A binder must pay for the water it strips from its target. On this pathogenicity island protein from Lactobacillaceae, the site mixes exposed hydrophobic side chains with charged groups and polar backbone, so the problem is to cover the former while finding partners for the latter.

Target sequence: MNPKQIEEEMYNYIREHDATSFVELEQLFDRLNYDYHGGLEIGVHGQRNLSFWFDWSSDAVQIFDNVITRPDVAMQISSPMIYLIDGAVPSLPVAKTDREYKYPHWLPIVFTVNHKQALS

Starting minibinder, 76 residues: NVNELEKEYKALGEPPTMKQIKEISRAIYKEYQTGKSSKAQLMEKYADLFAEIKAVLYPDGDNSPRAPALAAEAAQ

Here is the predicted structure of the unmutated complex.
Amino acid sequence: MNPKQIEEEMYNYIREHDATSFVELEQLFDRLNYDYHGGLEIGVHGQRNLSFWFDWSSDAVQIFDNVITRPDVAMQISSPMIYLIDGAVPSLPVAKTDREYKYPHWLPIVFTVNHKQALS
Amino acid sequence: NVNELEKEYKALGEPPTMKQIKEISRAIYKEYQTGKSSKAQLMEKYADLFAEIKAVLYPDGDNSPRAPALAAEAAQ
């Protein structure tokens, strides 16, 4: 499956599922037989101590970036309990907001497809 | 099972450790995989347990977050 096909599958998954987590995206990659594993963190530009997720390849990060930059895709701060239910919680302290932190934090994020949220 | 994991840390009179939280997470995920409960139902079923876990996960103990304001560019 080429990168563009994986990108469309990710977008369709987010559109069809409310509040998609990174764990669900990894499960999608596994179902597509796509190897996303690598050493990159996904985070906020200029926020060295704030990470959304971990251990993705550069190719997977690029696919993800192409999806989340679409105008109808939105990211939202979520409860870490979504990730507890999905079965994977990082070992970092949990951030409440996207503020600057003095040591590494994890900010739980979920994705939606919504014109209102993407425009606001 | 979630009930037994909860009893283990409560018997010590201590909040759950991160290792115990990860074990609880995997147990809840196994329950979710049965297809018998939605995520919303599990969040309601385990609301008290989740409140205790949140107190450990948030370093300041404040679990009253602002409304989400993150934009799509945050992943870059």

All structures and binding outcomes here come from computed models of the complex, not from measurement. Each design is compared with its parent, the best design so far, and mutations always refer to the binder.

## Design 1: L57A

The L57A variant is predicted to bind less avidly than the parent. L57, in helix 3, rests against target P80 and V94 and shares a backbone hydrogen bond with V94. Alanine could keep that bond but offers much less nonpolar surface. Lost packing is a plausible cause, although the variant cannot be placed reliably on the target. Leucine stays.

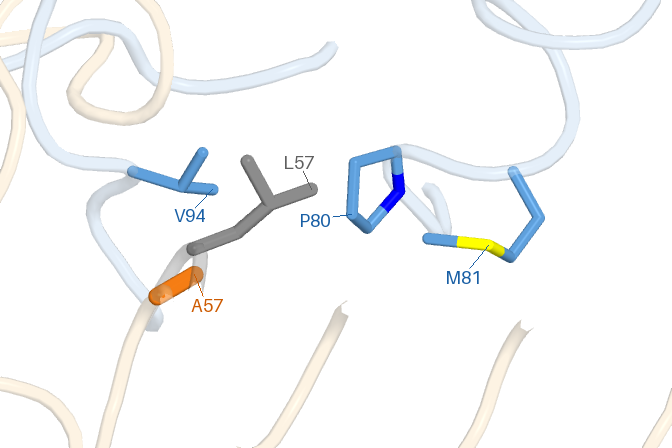
L57A laid onto the parent's pose near target P80, M81 and V94, with the old side chain gray, the new one orange and target residues blue. Here and below, any dashes link polar atoms that lie close in one sampled model; only those that persist from model to model count as bonds in the text.

## Design 2: P68W

With P68W, the parent is expected to be matched as a binder. The loop proline lies against target Q76 and I77, whereas tryptophan meets I77 and L107. The pose shifts: binder Y32 and K39 gain contacts while M18 and K22 lose some. These changes may cancel, and proline is kept.

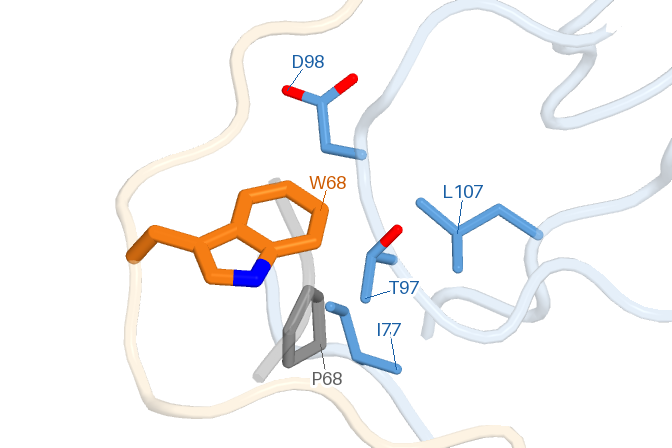
P68W near target I77 and L107, with the parent laid onto the new pose.

## Design 3: S25Y

S25Y is predicted to leave the binder's hold looser. In helix 2, S25 sits against target L84 and hydrogen-bonds to its backbone. The variant yields no trustworthy pose, but tyrosine is probably too large for so close an approach. The parent stands.

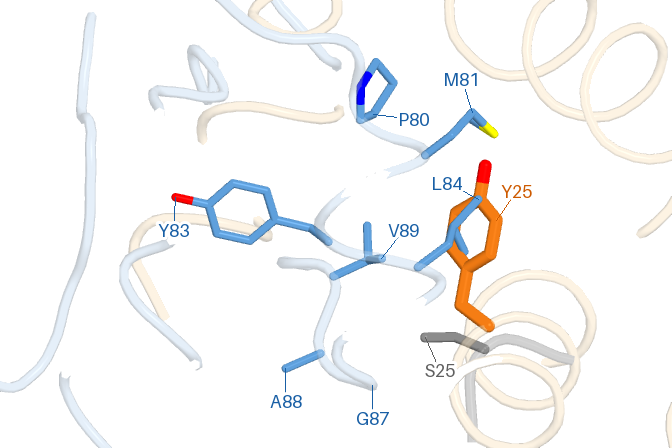
S25Y laid onto the parent's pose near target Y83, L84 and V89.

## Design 4: S25N

The expected effect of S25N is weaker binding. Asparagine can donate a hydrogen bond, yet its model is also uncertain. Both substitutions suggest that reaching the backbone of target L84 calls for a donor as short as serine, which is retained.

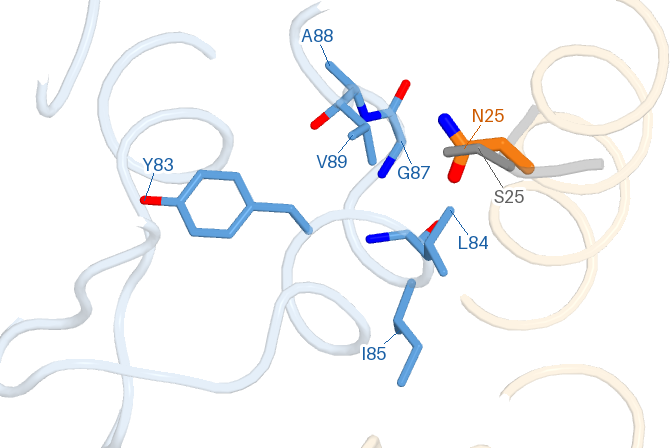
S25N beside target L84, I85 and G87.

## Design 5: Y58K

Y58K is predicted to be detrimental to binding. Loop residue Y58 covers target P80, V94 and K96. Lysine removes the broad ring and could bring a positive charge close to K96, though without a dependable pose this remains an inference. The mutation is dropped.

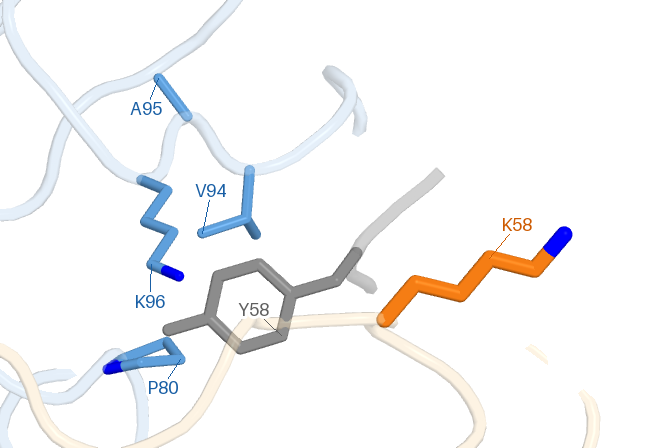
Y58K beside target P80, V94 and K96.

## Design 6: F50A

For F50A, the prediction is poorer binding. F50 reaches from helix 3 to target M81, L84 and I85, the hydrophobic face of a short helix. The variant's placement is unresolved, but alanine would presumably leave a hollow over this face. Phenylalanine stays.

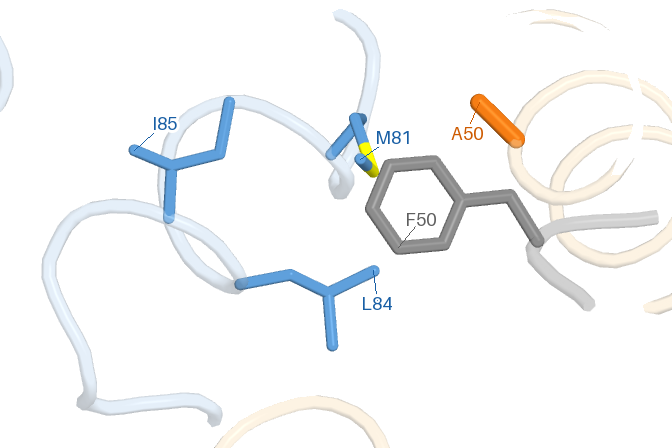
F50A opposite target M81, L84 and I85.

## Design 7: L57Q and A75G

The variant carrying L57Q and A75G is predicted to bind less avidly than the parent. Glutamine puts a polar amide where leucine met target P80 and V94, while binder A75 has no consistent contact to lose. No reliable pose emerges. The result fits a need for hydrophobic bulk at position 57, but glycine's flexibility could also contribute. Neither mutation is kept.

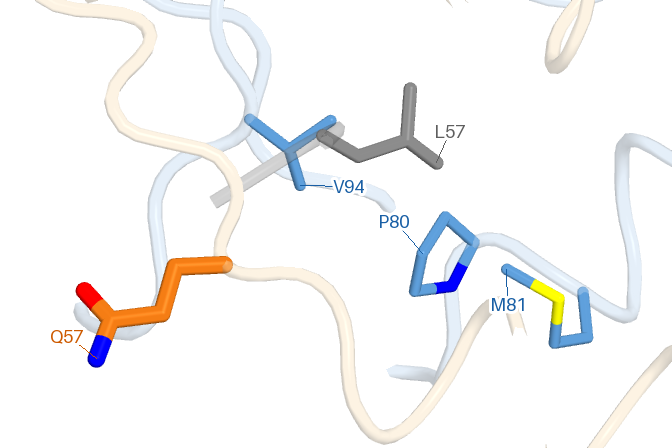
L57Q laid onto the parent's pose near target P80, M81 and V94.

## Design 8: M18F and A72L

If M18F and A72L are made together, the parent is expected to remain the better binder. M18 contacts target V89, and A72 only grazes target I68 and M75. The bulkier replacements may not fit, but the modelled complex is too uncertain to show this, and their effects cannot be separated. Both are set aside.

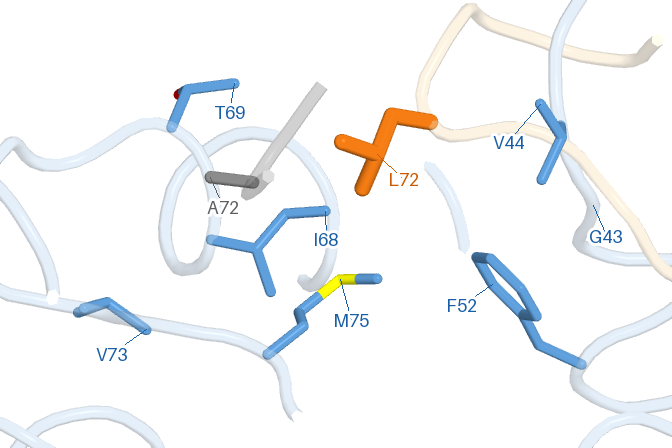
A72L laid onto the parent's pose near target V44, I68 and M75.

## Design 9: Y29H

Y29H is predicted to leave the binder's hold much tighter. Tyrosine, in helix 2, hydrogen-bonds to target Q27 and lies over I85, D86 and G87. Histidine stays against target D86 and G87 but bonds instead to the backbone of I85 and D86. Elsewhere, binder K22 loses its packing against target S91.

Backbone carbonyls at the end of a helix often lack partners, and the shorter ring seems well placed to reach them. This design becomes the parent.

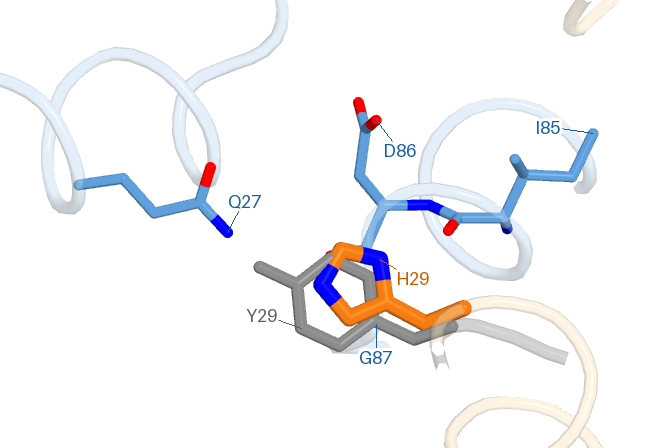
Y29H beside target Q27, I85, D86 and G87.

## Design 10: K39R and E73H

The expected effect of K39R with E73H is stronger binding. K39, in helix 3, forms salt bridges with target E24 and D86 and touches I85. Arginine preserves these, adding a hydrogen bond to the backbone of target A19 and packing against I82. Binder E73 hydrogen-bonds to target G43 and H45, whereas histidine merely brushes V44.

Arginine's broad guanidinium group, able to serve several partners, offers a plausible explanation, but neither mutation is tested alone. Both pass into the new parent.

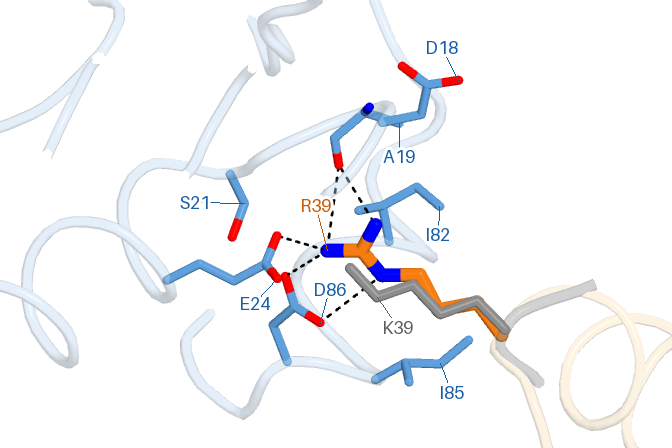
K39R among target A19, E24, I82, I85 and D86.

## Design 11: H29Y

H29Y is predicted to be strongly detrimental to binding. Restoring tyrosine recovers the hydrogen bond to target Q27 but sacrifices those to the backbone of I85 and D86, and binder I28 loses contact with target L84. The preference for histidine thus holds in a second background, supporting a role for the backbone bonds. H29 stays.

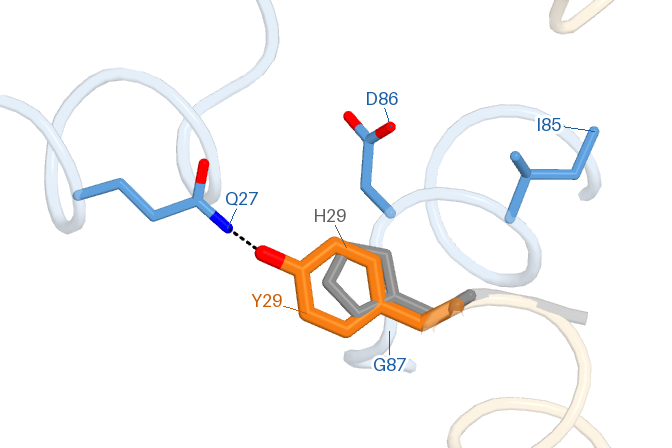
H29Y beside target Q27, I85, D86 and G87.

## Design 12: Y58F

For Y58F, the computed result is poorer binding. Phenylalanine covers target P80, V94 and K96 just as tyrosine does, while elsewhere binder M18 loses contact with target S91. These contacts do not readily explain the decline. With lysine also disfavored, both ring and hydroxyl may matter, and tyrosine is kept.

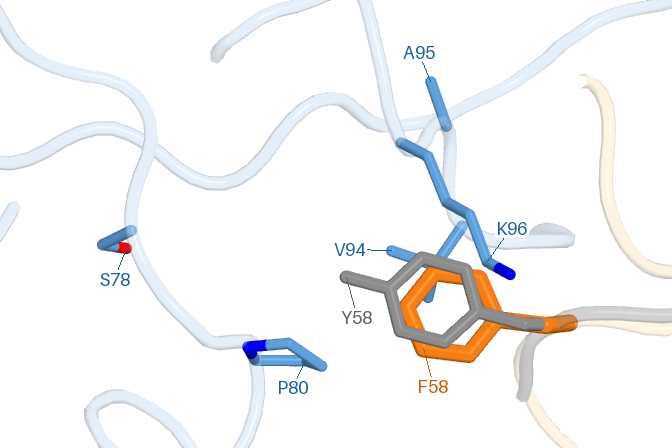
Y58F beside target P80, V94 and K96.

## Design 13: S64T

The S64T variant is predicted to bind about as well as the parent. The loop serine only skims target K96, and threonine makes no lasting contact, although binder R66 now meets target T97. The position appears peripheral, and the parent is unchanged.

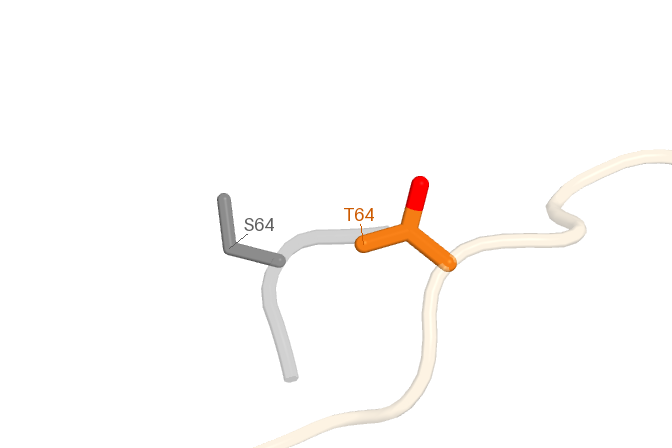
S64T with the parent laid onto the new pose and no target residue close enough to draw.

## Design 14: I28V

With I28V, the parent is expected to be outperformed. Both side chains reach from helix 2 to target L84 and I85, and the one new contact lies elsewhere, between binder L57 and target V89. Removing a carbon may let the helices settle closer to the target, though the local contacts do not establish this. The variant becomes the parent.

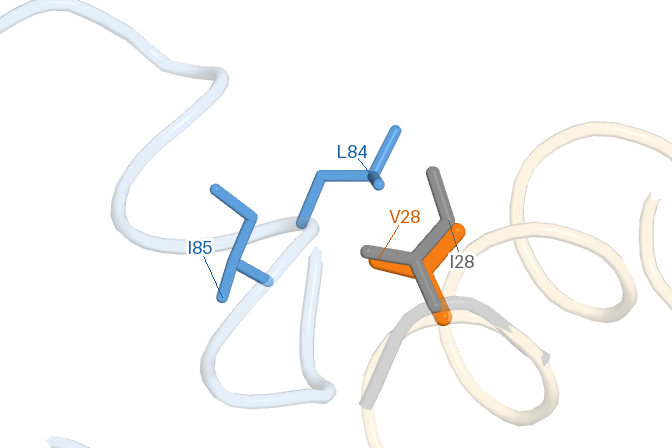
I28V against target L84 and I85.

## Design 15: Y32D

Y32D is predicted to leave the binder's hold much looser. Y32, in helix 2, lies against target I85. Aspartate still touches it but brings a negative charge near target D86, and binder D62 loses contact with target K96. Repulsion and poorer cover for I85 probably both contribute. Tyrosine is retained.

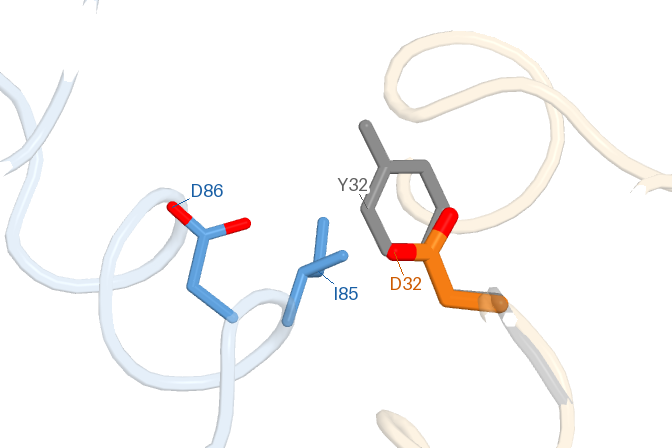
Y32D beside target I85 and D86.

## Design 16: D62Q

D62Q is expected to make binding neither stronger nor weaker. Either loop residue rests against target K96, and binder P68 gains a contact with target I77. The charge at position 62 therefore seems to add little, despite the neighboring lysine. The mutation is not carried forward.

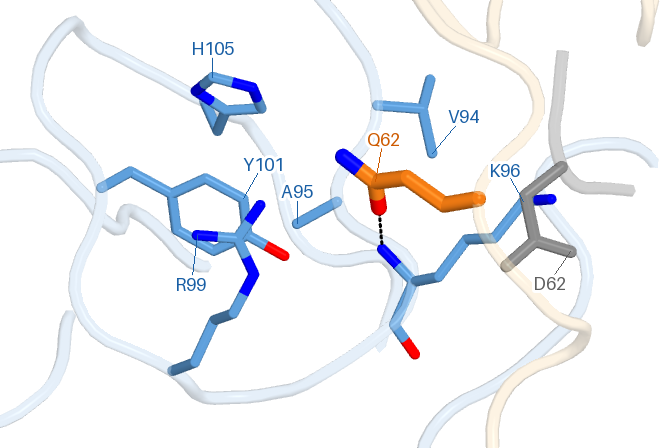
D62Q near target K96 and R99, with the parent laid onto the new pose.

## Design 17: K22R and L70Y

Together, K22R and L70Y are predicted to be detrimental to binding. Arginine keeps the hydrogen bond from K22 to target S91 but loses the one to the backbone of V89. Binder L70 nestles against target M75, I77 and I109, whereas tyrosine makes only glancing contact with F52, M75 and D98. Either loss could be responsible, and neither mutation is adopted.

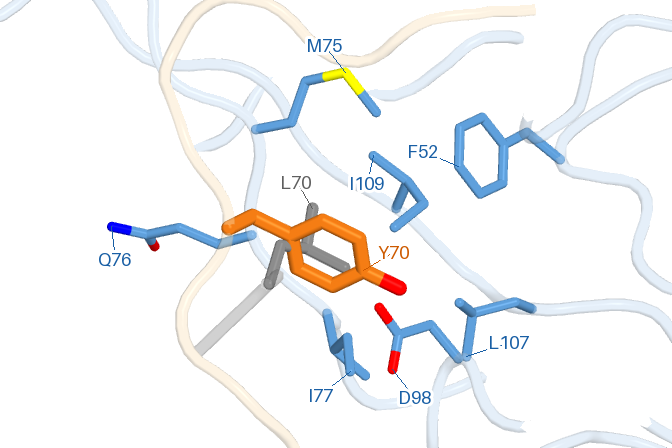
L70Y near target F52, M75, I77, D98 and I109.

## What the target asks of a binder

The best design overall is design 14, which carries I28V, Y29H, K39R and E73H and is predicted to bind far better than the start.

Final sequence: NVNELEKEYKALGEPPTMKQIKEISRAVHKEYQTGKSSRAQLMEKYADLFAEIKAVLYPDGDNSPRAPALAAHAAQ

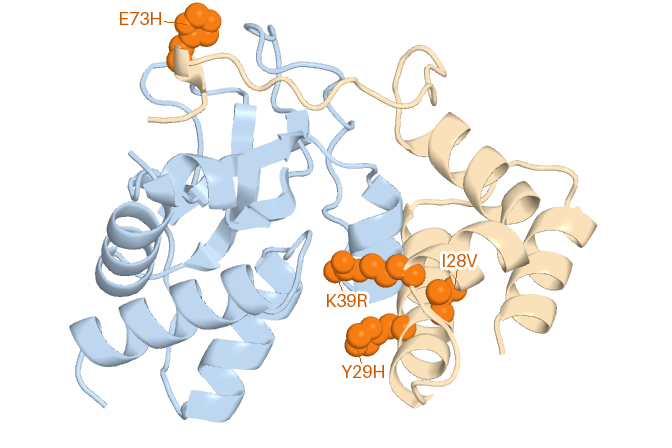
The final complex, with the target pale blue, the binder pale orange and side chains that differ from the start as orange spheres.

The predictions favor close hydrophobic cover for target M81, L84 and I85, supplied by binder F50 together with V28, Y32, L42, M43 and I53. Alongside, target P80 and V94 are best served by leucine at 57 and tyrosine at 58, while binder L70 covers a separate patch on the target's strands.

Around this core, the models favor polar groups of the right reach: serine at 25 and especially histidine at 29 for the target's backbone. Arginine at 39, facing target E24 and D86, and lysine at 22 also fit, although their support comes from paired mutations.

The predictions argue against negative charge at 32, longer side chains at 25 or 29, and trimming 50 or 57 to alanine. The substitutions tried at loop positions 62, 64 and 68 make little computed difference.